Fitting an antibody Fv to a helical face of ribosomal protein uL29

A helical surface that mixes aromatic, amide and charged side chains poses an awkward problem: a binder has to cover the nonpolar parts without leaving polar groups stripped of water and short of partners. The target here was such a surface, on large ribosomal subunit protein uL29 from Symbiobacterium thermophilum. Nothing was measured experimentally; all structures and binding effects were computational predictions.

Target sequence: MKVKEIREMSTEEIKAKVAELKEELFNLRFQLAVNNLENTARIREVRRAIAQCKTVIRERELKAQGEVKA

Starting Fv: VH: QVQLVQSGAEVKKPGASVKVSCKASGYTFTKYLINWVRQAPRQGLEWMGMIHPKLGLARYAQKFKDRVTMTRDTSTSTVYMELSSLRSEDTAVYYCARTLLPYSPDLALAYWGQGTLVTVSS VL: DIVMTQTPLSLSVTPGQPASISCRSSESLVDSDGESLLYWYLHKPGQPPQLLIYLGSNRASGVPDRFSGSGSGTDFTLKISRVEAEDVGVYYCMQAVYMRATFGGGTKVEIK

Structure prediction before any mutation:
């Protein structure tokens, strides 16, 4: 998932995507823990996607804080 | 209103098996891990394992790995713990417990069933 | 497997006095995100266990603020600032590293 694609989404869409990615990560980590995961690279991909989503949310929060200051 | 209601007390002979049920209500069953913890008389708490209700996969404590099976039925929101080859030292109260957070490997056990006494006597 | 050692095995406390329970682990309980995977429970006679503290220091909902958790790495402490009669029971620490849990041996707290 590219940061450019994330920046095209609304903040609400990004939050929904983070929730989906967190569920996927949870399932992948459990599968790994019980030796039931073939694609271990997917864990890293999902963690990076979550981090990218959170970065964009945080940038929008900081911009909103700057706009409120007098 | 999260509730975990367990099946009733059981008396078993050595060598038998026991299957304890834990019916969940008041939340989305598939979002949270269910753990099993027991306490033998005059002993501490002992973690036995957990089940992922959506995937139906279980992770067991090493001590119980060869004797315990955890399963679930999503249509009735119920988990099961079966312990085989029972011995007198398996006499205990068995608890199911749900994690605090959804979609989380964090094992904070926030909601507990009432407990099920299993007595193993010759 | 991670060994959890609780001390003391029992405490007899005058009401209103503080109590402190120690939990040590055989290896670090800090995960890759910096969270301490350490939990405290109270088991009162005739009731299921009750979660008191999660992730080292966070109080569970409904737990009085006289309970506090602290520590990191391999050494953790549960403190009760003023012990009350309702606090009687056996306290357990639990670790959850590697998605497997282990309880400490328990600390019985009594009022003297």

Binder residues carry the prefix VH or VL and are numbered sequentially along each chain; residues without a prefix belong to the target. Each mutant was compared with the parent sequence, the best design up to that point.

1. With VH L33I, VH R59V and VH P105E, the mutant ranked about level with the starting Fv. VH R59 had hydrogen-bonded to the backbone of A33 and lain against A33 and V34, whereas valine touched only F30. VH E105 traded contact with F26 for a salt bridge to R29, VH I33 still met F26 and F30, and VH K54 lost its bridge to E23. Gains and losses may have cancelled, and the parent sequence stayed.

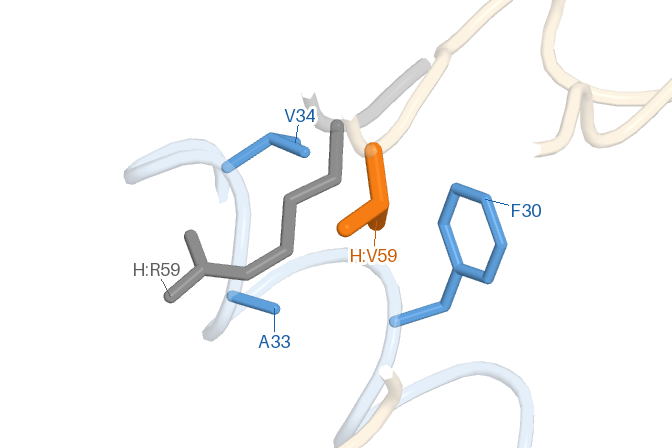
VH R59V beside target F30, A33 and V34, with the old side chain gray, the new one orange and target residues blue. Only one of the repeated predictions is pictured each time, with dashes for its possible hydrogen bonds; the text goes by what most predictions agree on, which may be fewer bonds.

2. The swaps VH K31L and VH L57V were predicted to weaken binding. VH L57 had spanned F30, V34 and N36, but the shorter valine reached only F30. VH L31 gained contact with E23, though leucine offers a carboxylate no polar partner, and VH Y103 came off F26. Either swap could have been responsible.

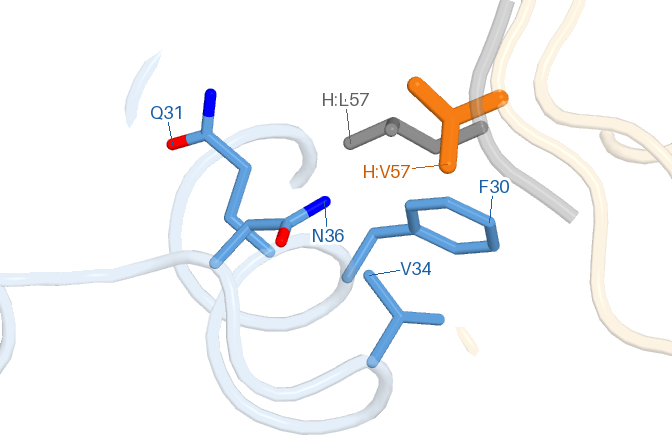
VH L57V with target F30, Q31, V34 and N36.

3. Pairing VH I51F with VH S104I left the prediction essentially unchanged. VH 51 had no steady target contact with either side chain, and VH 104 only grazed F26 before and after. Neither larger hydrophobe appeared to find much new surface to cover.

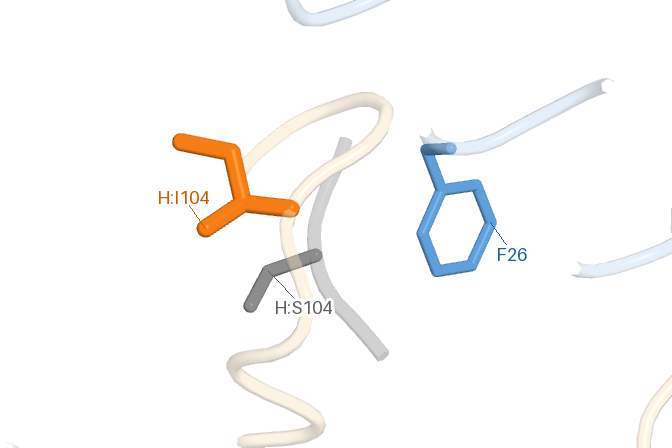
VH S104I next to target F26.

4. The modelled interface improved with VH H52N and VH K54Y, both in CDR-H2. Asparagine kept the histidine's hydrogen bond to N27 and its contact with F30, while letting go of F26. Tyrosine gave up the lysine's salt bridge to E23 and lay against N27, and VH L55 now reached F30. A closer fit around N27 and F30 may have outweighed the lost charge pair. Both swaps entered the parent sequence.

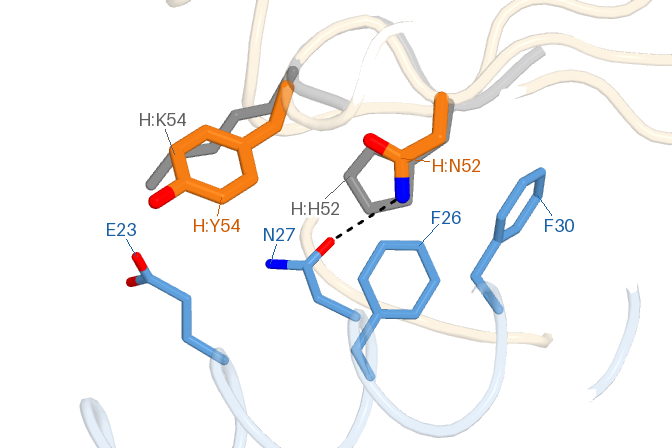
VH H52N and VH K54Y among target E23, F26, N27 and F30.

5. A mutant carrying VH L57E, VH S104Y and VL S32T ranked lower. Glutamate retained the leucine's contacts with F30, V34 and N36 and added a hydrogen bond to N36, while VH 104 still only brushed F26 and VL 32 stayed unengaged. The contacts alone did not explain the drop; one possibility was the cost of desolvating a carboxylate beside F30 and V34.

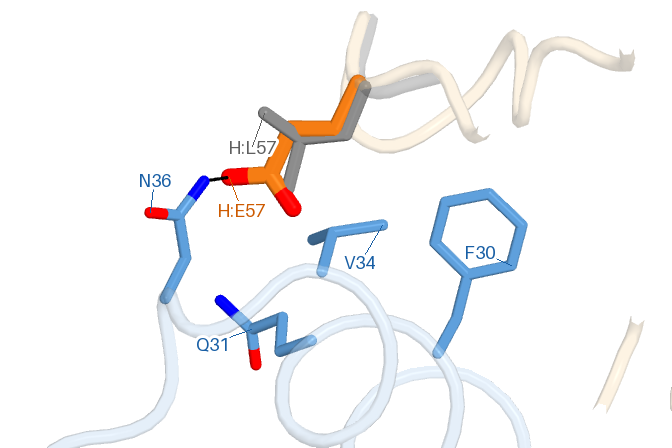
VH L57E with target F30, Q31, V34 and N36.

6. Together, VH L55V and VH R59Y came out behind in the prediction. Valine held N27 and Q31 but fell short of F30. Tyrosine kept V34 and lost A33, including the backbone hydrogen bond that the long, flexible arginine had supplied. Each swap removed part of the CDR-H2 grip, and their costs could not be separated.

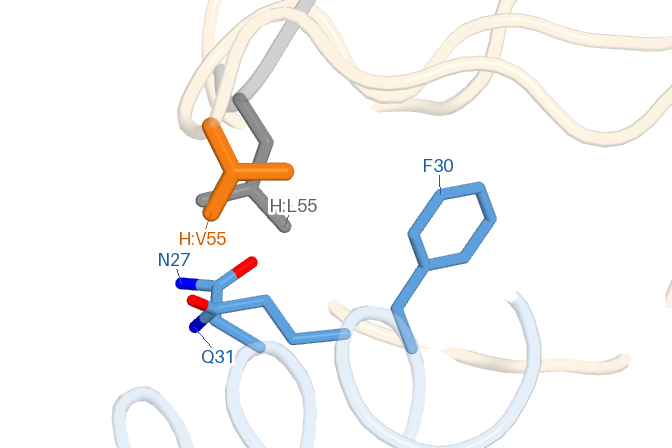
VH L55V near target N27, F30 and Q31.

7. The combination of VH Y54K and VL R100L made little difference to predicted binding. Lysine recovered the E23 salt bridge at the expense of the tyrosine's packing against N27, and VL 100 had no steady contact either way. The two arrangements at VH 54 seemed comparable, unless the VL swap masked a difference. Neither swap was kept.

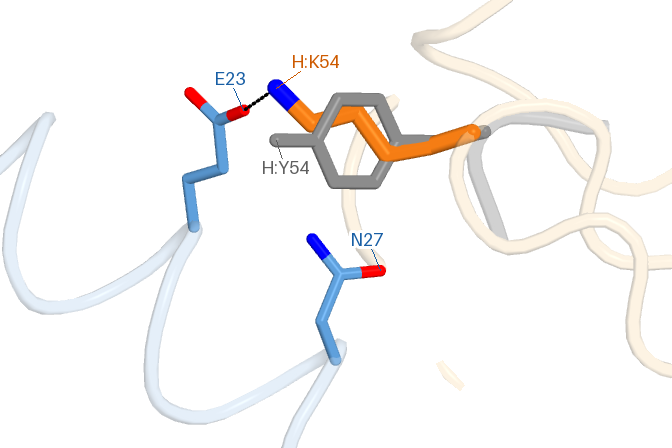
VH Y54K with target E23 and N27.

8. The mutant with VH N52H, VH Y54K and VH P105D ranked alongside the parent sequence and did not replace it. The two reversions restored the histidine's contact with F26 and the lysine's bridge to E23, while VH L55 lost F30. Aspartate formed a salt bridge with R29 where proline had only skimmed F26, which may have compensated for undoing the earlier pair.

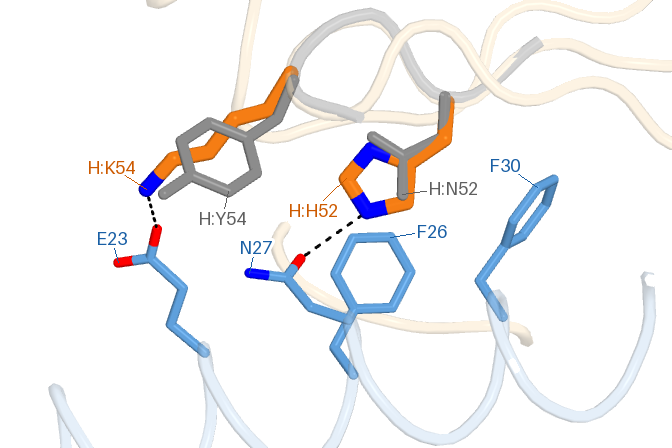
VH N52H and VH Y54K among target E23, F26, N27 and F30.

9. Introducing VH M50Y, VH N52W and VH L55I made the Fv far less likely to bind, by the model. All three parent residues had touched F30, and VH N52 had also hydrogen-bonded to N27. The mutant could not be placed reliably, so its contacts were unknown. Crowding by two large rings around F30 was a plausible cause.

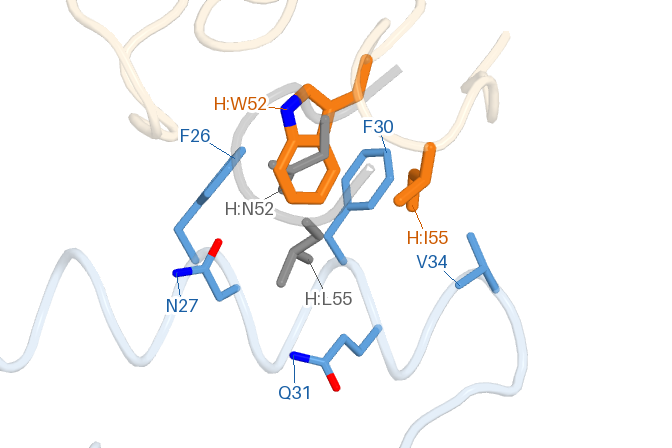
VH N52W and VH L55I with target F26, N27, F30, Q31 and V34.

10. After VH Y103L and VL M99L, the ranking hardly moved. VH L103 covered E23 and F26 as tyrosine had, suggesting that a ring was not essential there. VL 99 shifted from R29 and F30 to F26 and F30. Elsewhere VH K31 gained a salt bridge to E23 and VH L33 lost F30. The parent sequence stood.

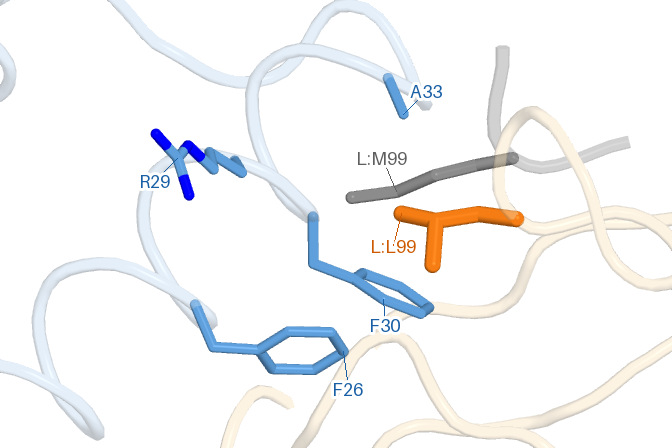
VL M99L beside target F26, R29, F30 and A33.

11. The swaps VH L55F and VH Y103R were predicted to weaken binding greatly. The leucine had fitted against N27, F30 and Q31, and the tyrosine against E23 and F26; no trustworthy pose emerged for their replacements. Phenylalanine may have been too bulky, or arginine a poor cover for F26 despite the nearby acid, but neither idea was tested alone.

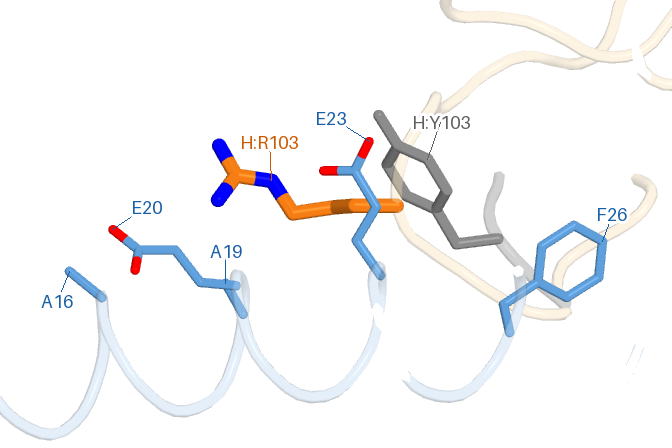
VH Y103R with target A16, A19, E20, E23 and F26.

12. With VH I51W, VH A58M and VL M99D, the mutant ranked far lower. Its binding geometry was too uncertain to read. In the parent sequence VL M99 had rested on R29 and F30, VH A58 had grazed F30 and V34, and VH I51 had made no steady contact. Aspartate would have put charge beside an aromatic ring, and the larger VH residues might have distorted CDR-H2.

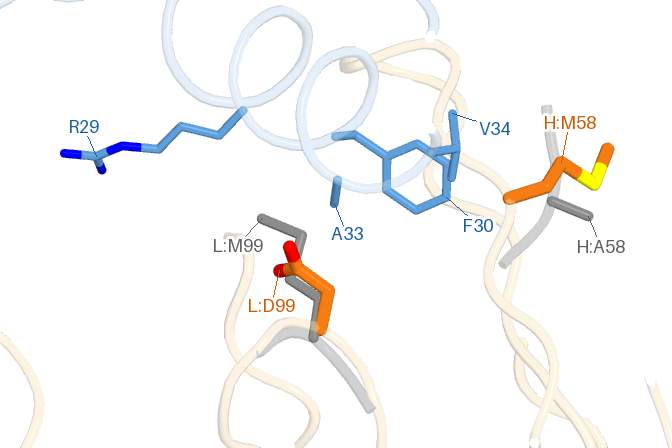
VL M99D and VH A58M, with the mutant laid onto the earlier design's pose, near target R29, F30, A33 and V34.

13. The modelled interface deteriorated with VH A58I and VH S104I. This time VH I104 settled onto F26 and F30, but VH Y103 lost F26, and VH I58 remained as marginal as alanine. Since VH S104I had been tolerated in mutant 3, the cost may have come from VH A58I or from the changed background.

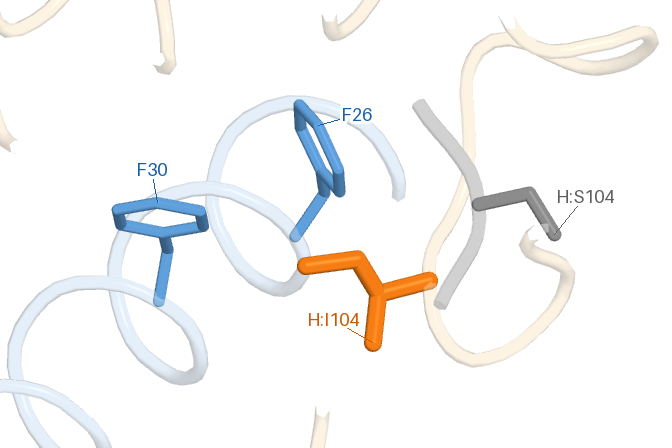
VH S104I beside target F26 and F30.

14. A mutant combining VH Y103F and VL R100L came out ahead in the prediction. Lacking the hydroxyl, the CDR-H3 ring kept E23 and F26 and also reached N27. VH K31 bridged to E23, VH L57 gained Q31 and VH R59 gained F30, although VH L33 lost F30. VL L100 made no steady contact, so better seating of the ring was the simpler explanation, though an indirect VL effect remained possible. Both swaps were carried forward.

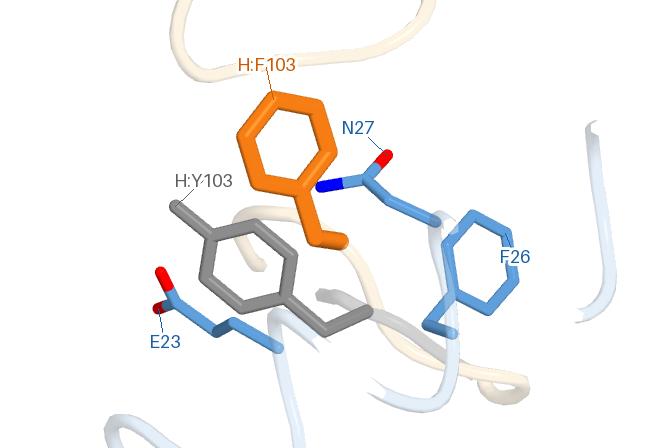
VH Y103F with target E23, F26 and N27.

15. The swaps VH K31R, VL S32D and VL A101L were predicted to strengthen binding. Arginine preserved the salt bridge to E23, and VL D32 in CDR-L1 formed one with R29 where serine had been unengaged. VL 101 stayed off the target. VH L33 regained F30 and VH L107 met F26, while VH P102 left E23 and VH P105 left F26. Pairing both flanking charges probably helped, though no swap was isolated. All three joined the parent sequence.

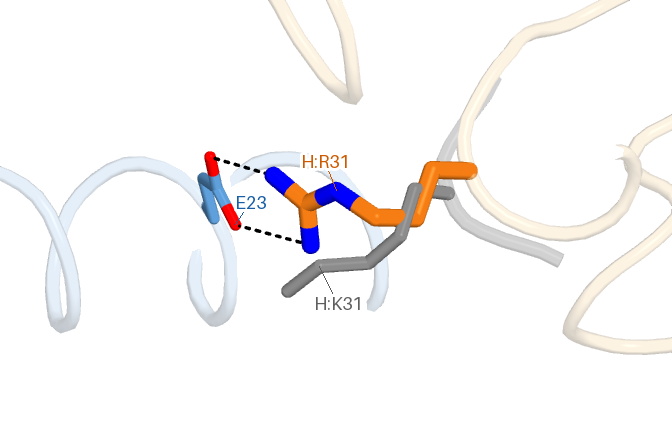
VH K31R next to target E23.

16. Adding VH L33V, VH N52W and VH L57I left the Fv less likely to bind, by the model. Tryptophan kept the N27 hydrogen bond and touched both F26 and F30, but VH V33 and VH L55 lost F30. VH I57 held F30 and exchanged V34 and N36 for Q31. The larger ring apparently did not make up for thinner aliphatic packing around it.

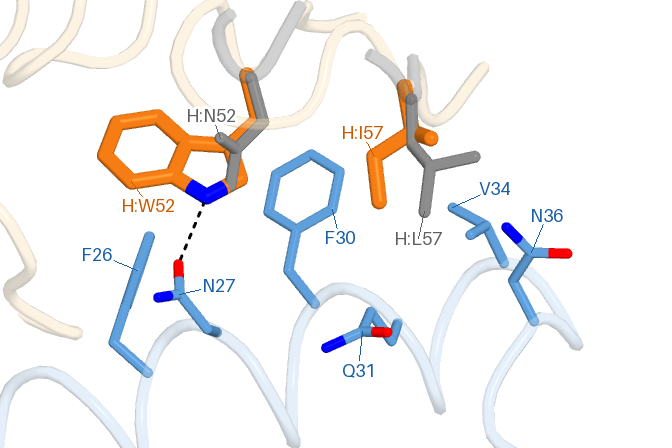
VH L57I and VH N52W among target F26, N27, F30, Q31, V34 and N36.

17. The mutant bearing VH N52H, VH Y54K and VH F103G ranked lower. Glycine made only glancing contact where phenylalanine had covered E23, F26 and N27. Histidine retained the N27 hydrogen bond, but VH K54 found no steady partner, VH L55 lost N27 and F30, and VH R59 lost F30. Removing the ring probably left a gap, although the reversions may have contributed.

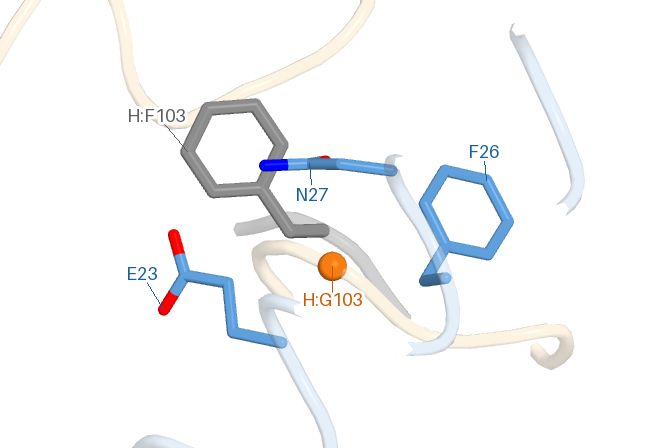
VH F103G with target E23, F26 and N27.

The best design was mutant 15, which ranked far above the start and had a confidently predicted interface. It carried VH K31R, VH H52N, VH K54Y, VH Y103F, VL S32D, VL R100L and VL A101L.

Final Fv: VH: QVQLVQSGAEVKKPGASVKVSCKASGYTFTRYLINWVRQAPRQGLEWMGMINPYLGLARYAQKFKDRVTMTRDTSTSTVYMELSSLRSEDTAVYYCARTLLPFSPDLALAYWGQGTLVTVSS VL: DIVMTQTPLSLSVTPGQPASISCRSSESLVDDDGESLLYWYLHKPGQPPQLLIYLGSNRASGVPDRFSGSGSGTDFTLKISRVEAEDVGVYYCMQAVYMLLTFGGGTKVEIK

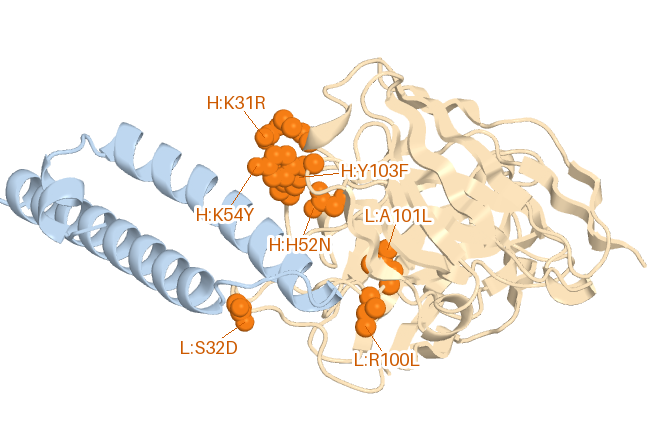
The whole final complex, with the target pale blue, the binder pale orange and side chains that differ from the start as orange spheres.

The predictions favored a close nonpolar cover over F26 and F30. VH L33 and VL M99 touched both rings, VH M50, VH L55 and VH L57 surrounded F30, and VH F103 and VH L107 covered F26. VH 103 was best served by a substantial hydrophobic side chain, with phenylalanine in the best design and leucine tolerated in place of tyrosine.

Around that core, they favored matched polar partners: a compact hydrogen-bonding residue at VH 52 for N27, with VH Y54 alongside, arginine at VH 59 for the A33 backbone, a base at VH 31 for E23 and an acid at VL 32 for R29. Because swaps always came in groups, the cautions are inferences. The designs that fell behind argued against shorter or beta-branched replacements for the leucines at VH 55 and VH 57, extra aromatic bulk around F30, acids at VH 57 or VL 99, and glycine or arginine at VH 103.